Designing a nanobody against a carrier domain-containing protein

The target is a carrier domain-containing protein, possibly just one domain of it. Its binding site is mostly helical, with an adjoining loop, and mixes hydrophobic side chains with polar and charged ones.

Target sequence: MSTLSNAANDPIRDYIVQEFLAGEDAEDLTDDFDLIESTVVNSLGLVRLISWISDTYGIPVDDIPLEPAAYRTLADIRDFVGRAAPAVA

Starting nanobody (VHH) sequence: QVQLVESGGGLVQAGGSLRLSCAASGYSISPYTVGWYRQAPGKERELVAGIDEDGGSTYYADSVKGRFTISRDNAKNTVYLQMNSLKPEDTAVYYCAAHRMGPVILEYWGQGTQVTVSS

Folding the sequences together gives this model.
């Protein structure tokens, strides 16, 4: 298990930084930072994020949660993706 | 309950333009974020453009950026997709969908309109 995979293999965080923070990495963007209350991810942002998750992880739209709480933090998003993404190899 | 009807599709030659409309009835579209999606034969449905409730924020997929423009006219209860410089790769059924964030995410879909771009 390589320690290099932690930072280089965080595609959800990378997507949030690139698309919602203009590529500016904020040190206070922690795994429990509230993306919705902070308005980093607004209603349109949520539409974009859900679409990207479906495409990236092969999760059928019907299996993607329709409650905003599933997308509140990086930890929440990773948790639902880990449960919903099939291990297709 | 919002009912959405897409119109404006058709056959067009490459380089041409089309304007799609997504007309809402039953209820006002104004509290909804609206997305235009497309699905080509044998492919998954993809988001191509989005617009927030008041039109202040928009989104475009990289494949259409600079060519497509989403807009809304809440007084006419309608959302538009202006598609310029069309390519054969844009051939798909185009759907509009309305989304509203609340305790749950409300989501309504239109039936789709076919866009065919010939070379």
């Amino acid at each position: 298990m390589s320690t290099l995979s932690n930072a280089a293999n965080d595609p959800i965080r990378d997507y949030i930084v690139q698309e919602f923070l203009a590529g500016e990495d904020a040190e206070d963007l922690t795994d429990d930072f509230d993306l919705i209350e902070s308005t980093v991810v607004n209603s349109l942002g949520l539409v974009r994020l859900i679409s990207w998750i479906s495409d990236t992880y092969g999760i059928p739209v019907d299996d993607i949660p329709l409650e905003p709480a599933a997308y509140r933090t990086l930890a929440d998003i990773r948790d639902f993706v880990g449960r919903a993404a099939p291990a297709v190899a | 309950q919002v009912q959405l009807v897409e119109s404006g599709g058709g056959l067009v030659q490459a380089g041409g333009s089309l304007r799609l409309s997504c007309a809402a009835s039953g209820y006002s579209i104004s509290p909804y974020t609206v997305g235009w999606y497309r699905q080509a034969p044998g492919k998954e449905r993809e988001l191509v453009a989005g617009i927030d409730e008041d039109g202040g924020s928009t989104y475009y997929a990289d494949s259409v950026k600079g060519r497509f423009t989403i807009s809304r006219d809440n007084a006419k209860n309608t959302v538009y997709l202006q598609m310029n410089s069309l390519k054969p790769e844009d051939t798909a059924v185009y759907y509009c969908a309305a989304h509203r964030m609340g305790p749950v995410i409300l989501e309504y879909w239109g039936q789709g309109t076919q866009v065919t771009v010939s070379s």

All structures and binding effects here are computed predictions, not experimental findings. Residues are numbered sequentially along each chain, not by an antibody scheme. Each variant is made from, and compared with, the working design, meaning the best so far.

Q: Is the Y59S+V104L variant predicted to retain less affinity than the starting design?

A: Yes, far less. The binder's Y59, in CDR2, rests against target L44 and R48, while V104 in CDR3 only grazes target L66 and P68. The variant cannot be placed reliably on the target. Losing the aromatic ring is a plausible cause, but the substitutions are not separated.

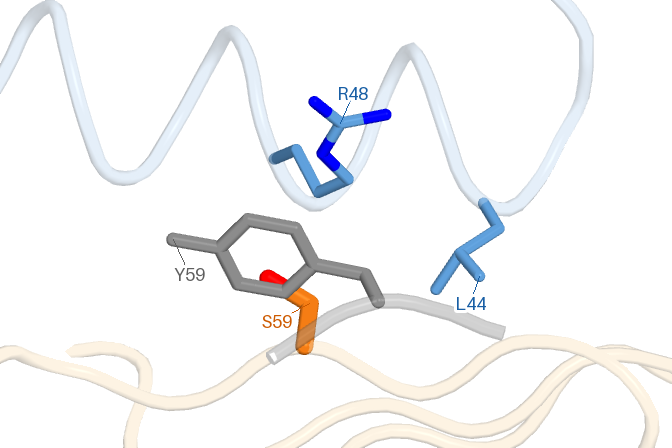
Y59S, with the old side chain in gray, the new one in orange and target L44 and R48 in blue. These views use one predicted model apiece and draw its polar contacts as dashes; the description keeps to bonds found in a majority of the models.

Q: Is T33P+G50D+T58S+I105L expected to give the target a stronger partner?

A: No, a weaker one, with no dependable bound structure. Beforehand, T33 in CDR1 hydrogen-bonds to target S43 and touches L44, while G50 and T58 in CDR2 skim that leucine. I105 in CDR3 lies against target L46, L66, E67 and P68. Proline removes a hydroxyl and aspartate adds charge near a hydrophobic residue, but no single substitution can be blamed.

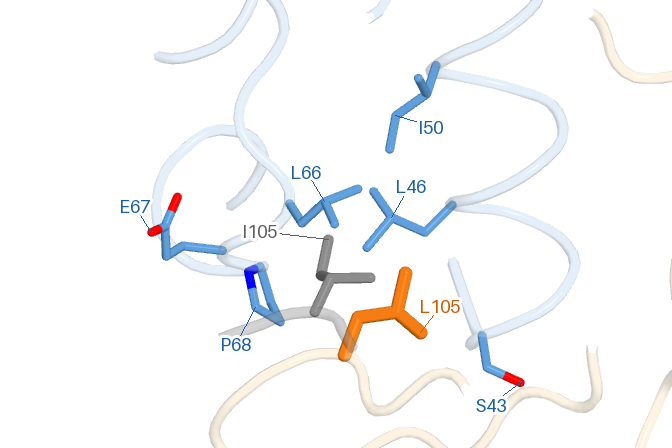
I105L with target S43, L46, I50, L66, E67 and P68.

Q: How does G56S+H99T+M101I+L106T change predicted binding?

A: It boosts binding, and this variant becomes the working design. In CDR3, T99 keeps histidine's contact with target V47, and I101 keeps methionine's with target S43 and L46. Binder T33 now also reaches target V47. Binder positions 56 and 106 make no lasting contact before or after. Compact, branched side chains may fit this helix more snugly, though the gain belongs to the whole set.

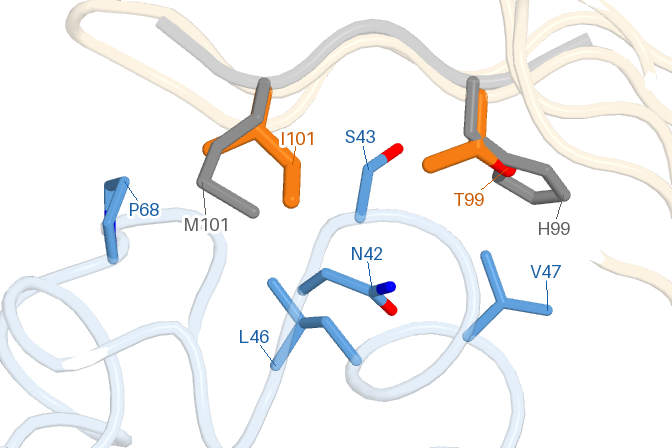
M101I and H99T with target N42, S43, L46, V47 and P68.

Q: Does I105L alone retain less predicted affinity than the working design?

A: Yes, it retains less. Leucine preserves the packing against target L46, L66 and P68 and the backbone hydrogen bond to L66, but loses isoleucine's contacts with target E67 and Y71. Both side chains are hydrophobic and equal in size, so where the chain branches appears to matter.

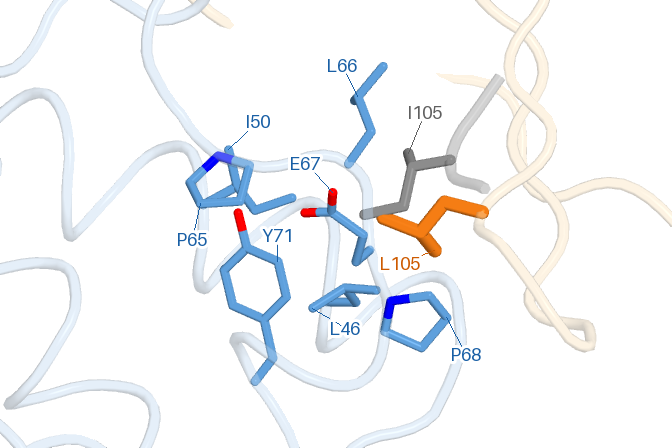
I105L with target L46, L66, E67, P68 and Y71.

Q: Does G50L+E53H+Y59I+T99W make a stronger partner in the model?

A: No, a much weaker one, whose placement is uncertain. In the working design, E53 in CDR2 hydrogen-bonds to target S43, Y59 covers target L44 and R48, T99 meets target V47, and G50 brushes target L44. Extra bulk at binder positions 50 and 99 could crowd the helix, while the other substitutions may remove useful contacts.

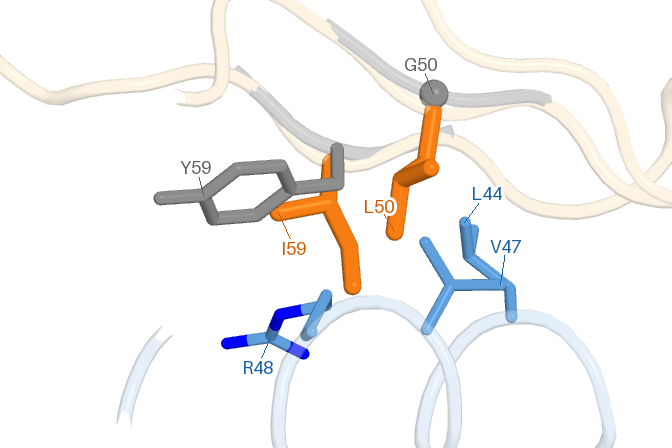
Y59I and G50L, with the variant laid onto the earlier design's pose, beside target L44, V47 and R48.

Q: What does Y59E do to computed binding?

A: It erodes binding severely, leaving no trustworthy bound arrangement. Glutamate might seem a natural partner for target R48, but tyrosine presses against both that arginine and target L44. This single substitution suggests that an opposite charge cannot replace the ring's broad surface.

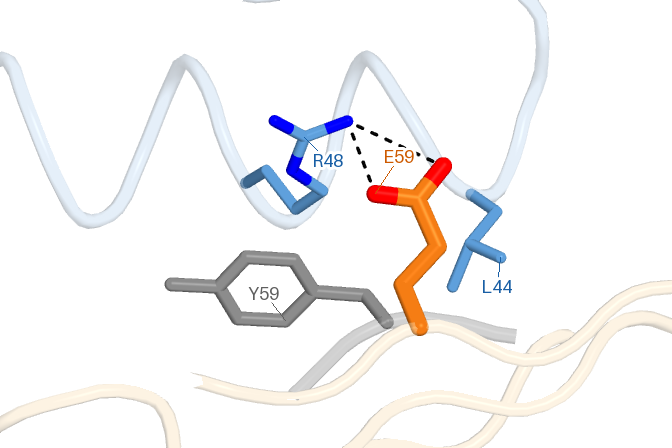
Y59E with target L44 and R48.

Q: Is G50I+I101V expected to retain less affinity?

A: Yes, it holds less. Where glycine hardly meets target L44, the binder's new I50 contacts target L44, V47 and R48. However, the shorter V101 keeps target L46 but loses S43. Binder L47, in the framework, also loses target V47 and S51, and binder E53 loses its hydrogen bond to S43. The added packing seems not to repay these losses.

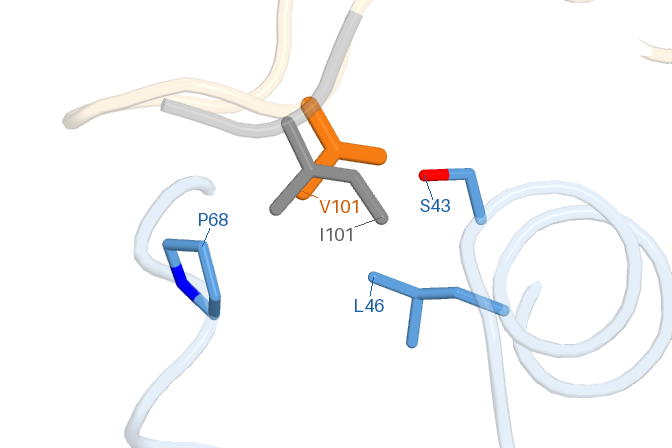
I101V with target S43, L46 and P68.

Q: Does T58M+Y59Q give the target a stronger predicted partner?

A: No, a far weaker one, with no reliable placement. Binder T58 only skims target L44, whereas Y59 lies against target L44 and R48. Trading the ring for a flexible amide is the likelier problem, although methionine may contribute.

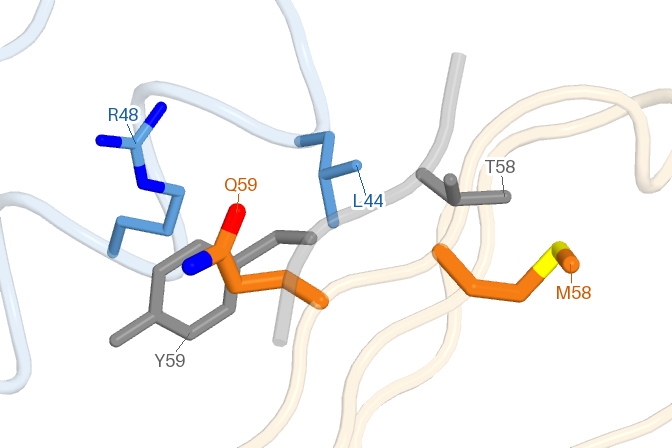
Y59Q and T58M with target L44 and R48.

Q: How does D52T+S57V+Y59K+T99I alter modelled binding?

A: It erodes binding, and the nanobody sits differently. Binder positions 52 and 57 leave the edge of target L44, with T52 grazing target V47 and S51, and V57 meeting target S51 and V61. K59 exchanges target L44 and R48 for I50, V61 and L66, and hydrogen-bonds to the target backbone at V61 and I64. Binder position 99 moves from target V47 to L44. These contacts reflect a rearranged interface, so individual effects are unclear.

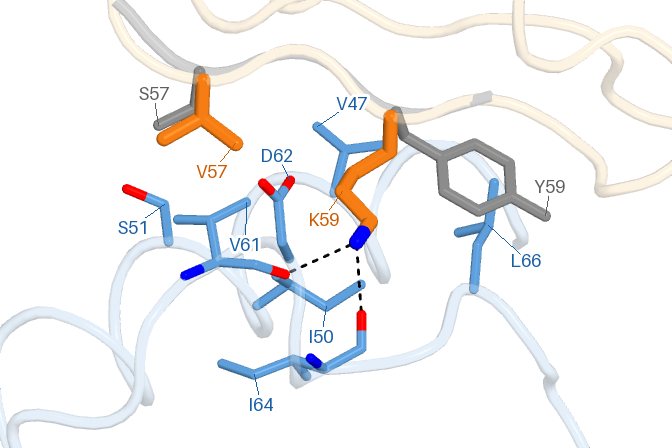
Y59K and S57V, with the old binder laid onto the new pose, beside target I50, S51, V61, I64 and L66.

Q: Does E107R retain less computed affinity than the working design?

A: No, it holds more, and it is carried forward. Glutamate at this CDR3 position has no steady contact. Arginine forms a salt bridge with target D62, hydrogen-bonds to the backbone of target V61 and leans on target L66. Its long chain and positive tip appear to suit this partly hydrophobic, partly acidic patch.

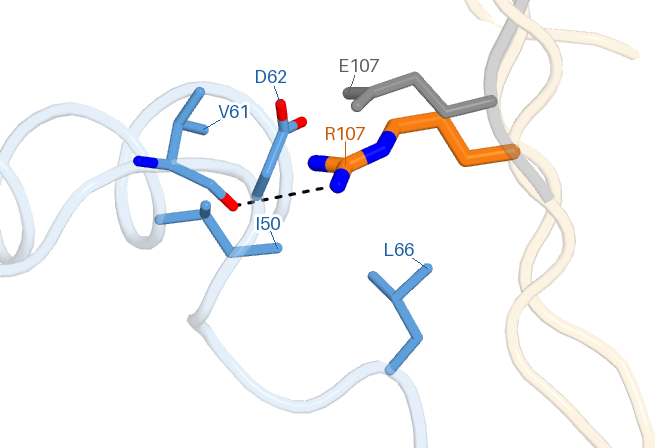
E107R with target I50, V61, D62 and L66.

Q: Is T33V+V104T predicted to make a stronger partner?

A: Yes, a stronger one, and both substitutions join the working design. V33 touches target S43, L44 and V47, as threonine does, while position 104 stays peripheral, now grazing target L66 as well as P68. Replacing a hydroxyl with a methyl at position 33 may suit its hydrophobic neighbors. Still, the contacts do not explain the gain: binder L47 loses target V47, and R107 loses its salt bridge to target D62.

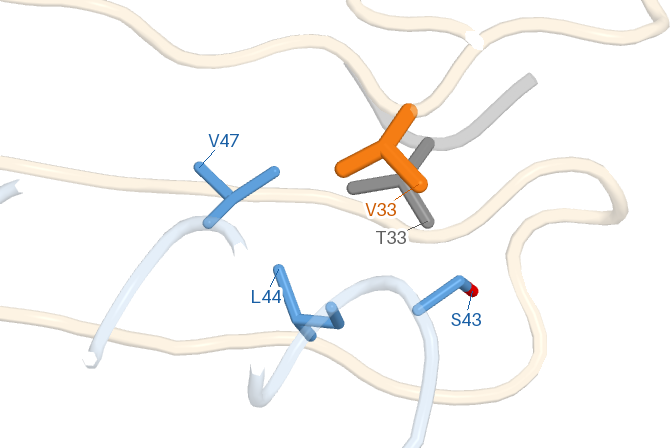
T33V with target S43, L44 and V47.

Q: How does G102S+T104M change predicted binding?

A: It erodes binding. In CDR3, S102 loses glycine's faint contact with target P68, and M104, like threonine, just brushes target L66 and P68. Elsewhere, target V61 loses its hydrogen bond from binder R107 and its packing with framework W109, perhaps because CDR3 shifts.

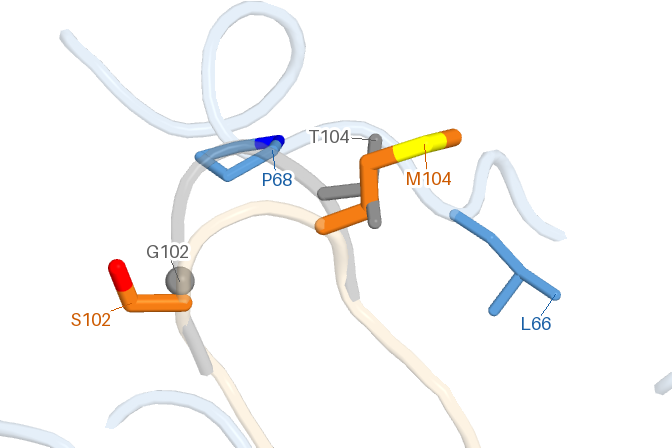
T104M and G102S with target L66 and P68.

Q: Does S57W+P103D retain less affinity in the model?

A: No, about the same, so the working design stays. Before and after, binder position 57 scarcely reaches target L44, and position 103 scarcely reaches target P68. Their place at the rim may explain why such different chemistry is tolerated.

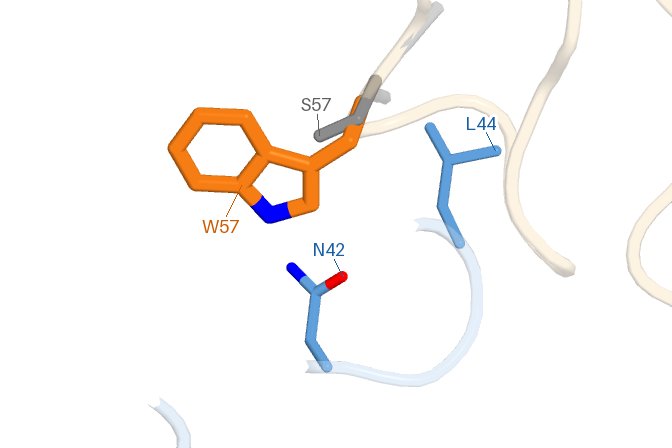
S57W with target N42 and L44.

Q: Is D52A+T58I+G102A+T104M expected to give a stronger partner?

A: No, a weaker one. Binder positions 52 and 58 still only skim target L44, while 102 and 104 lose their light contacts around target P68. Binder W109 gains a hydrogen bond to target D62, but I105 loses its backbone bond to target L66. Replacing the flexible glycine could disturb CDR3, though that substitution is not isolated.

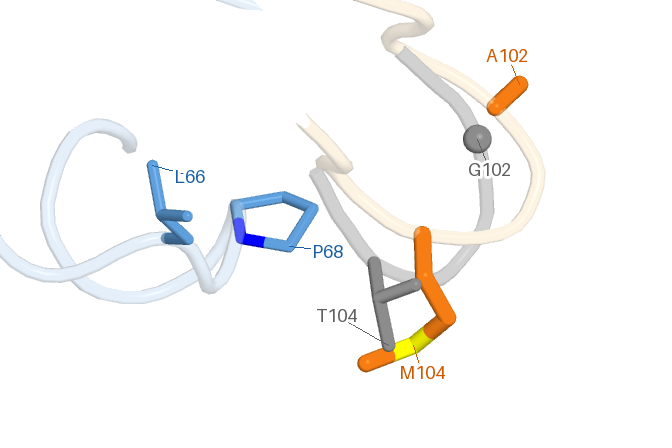
T104M and G102A with target L66 and P68.

Q: How does Y59E affect predicted binding in the current working design?

A: It erodes binding. Tyrosine here packs against target R48, whereas glutamate touches target L44 and R48 and forms a salt bridge with the arginine. These contacts alone do not explain the decline. The cost of stripping water from a carboxylate may outweigh the charge pairing.

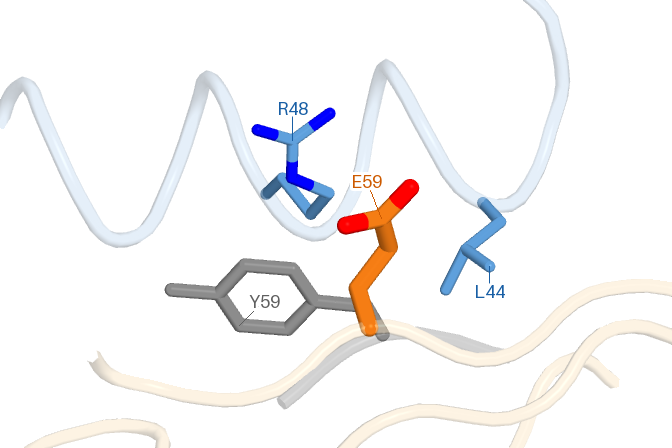
Y59E beside target L44 and R48.

Q: Does G50D+Y59R+P103Y+T104V retain less predicted affinity?

A: Yes, far less. Unlike glycine, D50 packs against target V47 and R48 and forms a salt bridge with the latter. R59 pairs with target E19 but puts positive charge beside target R48, where tyrosine is neutral. Binder positions 103 and 104 stay marginal. Despite new packing elsewhere, binder L47 loses target R48, and E53 and I105 lose their hydrogen bonds to target S43 and L66. Repulsion and lost anchors may both contribute.

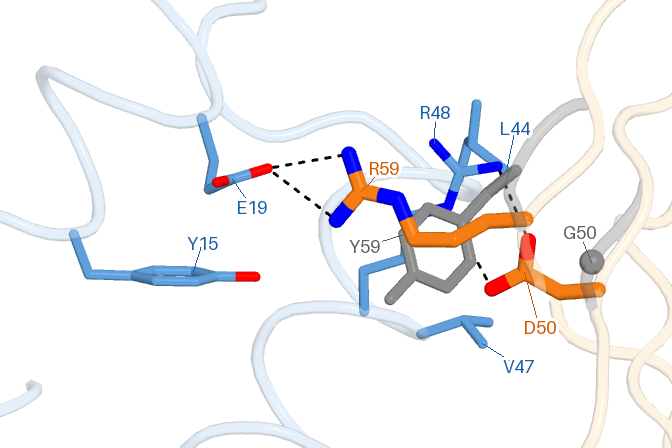
Y59R and G50D with target Y15, E19, L44, V47 and R48.

Q: Does V33M+I105N give the target a stronger computed partner?

A: No, a weaker one. M33 keeps valine's contacts, but N105 touches only target L66 and E67, losing L46, P68, Y71 and the backbone hydrogen bond. Binder E53 also loses its bond to target S43, although I101 gains target L66 and P68 and R107 regains its salt bridge. A polar amide probably suits this largely hydrophobic patch poorly, but methionine may share the blame.

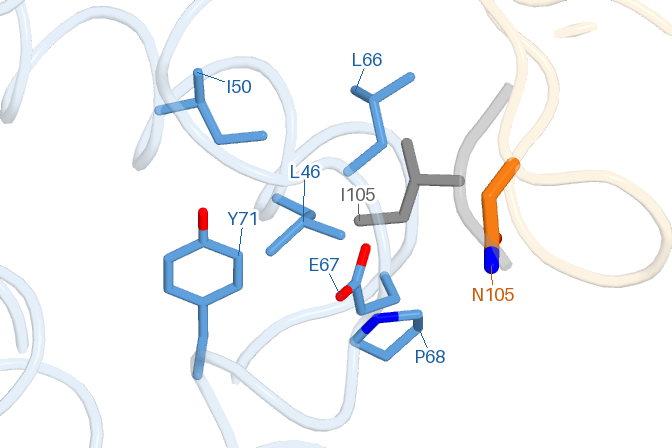
I105N with target L46, I50, L66, E67, P68 and Y71.

The best design overall carries T33V+G56S+H99T+M101I+V104T+L106T+E107R. It is predicted to bind far better than the start, with moderate confidence in its modelled interface.

Final sequence: QVQLVESGGGLVQAGGSLRLSCAASGYSISPYVVGWYRQAPGKERELVAGIDEDGSSTYYADSVKGRFTISRDNAKNTVYLQMNSLKPEDTAVYYCAATRIGPTITRYWGQGTQVTVSS

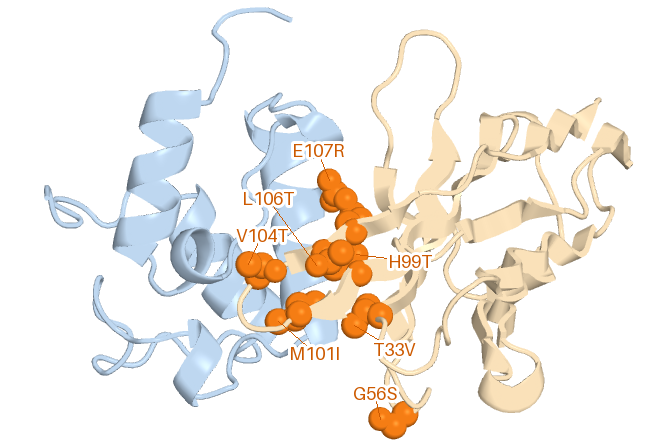
The whole final complex, with the target in pale blue, the binder in pale orange and side chains that differ from the start as orange spheres.

Along the target helix from S43 to S51, the predictions favor compact, branched binder side chains at V33, T99 and I101, though each arrives alongside other substitutions. They also favor keeping binder E53 as a hydrogen-bond partner for target S43, hydrophobic L47 against target R48 and S51, and aromatic Y59 against target R48. On the neighboring patch, they favor isoleucine at binder position 105, fitted against target L46, P68 and Y71 with its backbone bonded to L66. Arginine is favored at 107, reaching target V61 and L66, with binder W109 also resting on V61.

The predictions disfavor replacing binder Y59 or I105, and every variant that adds a side chain at binder G50 or G102 fares worse, albeit always in combination. Overall, they favor preserving close packing and existing hydrogen bonds over trading them for new contacts or salt bridges.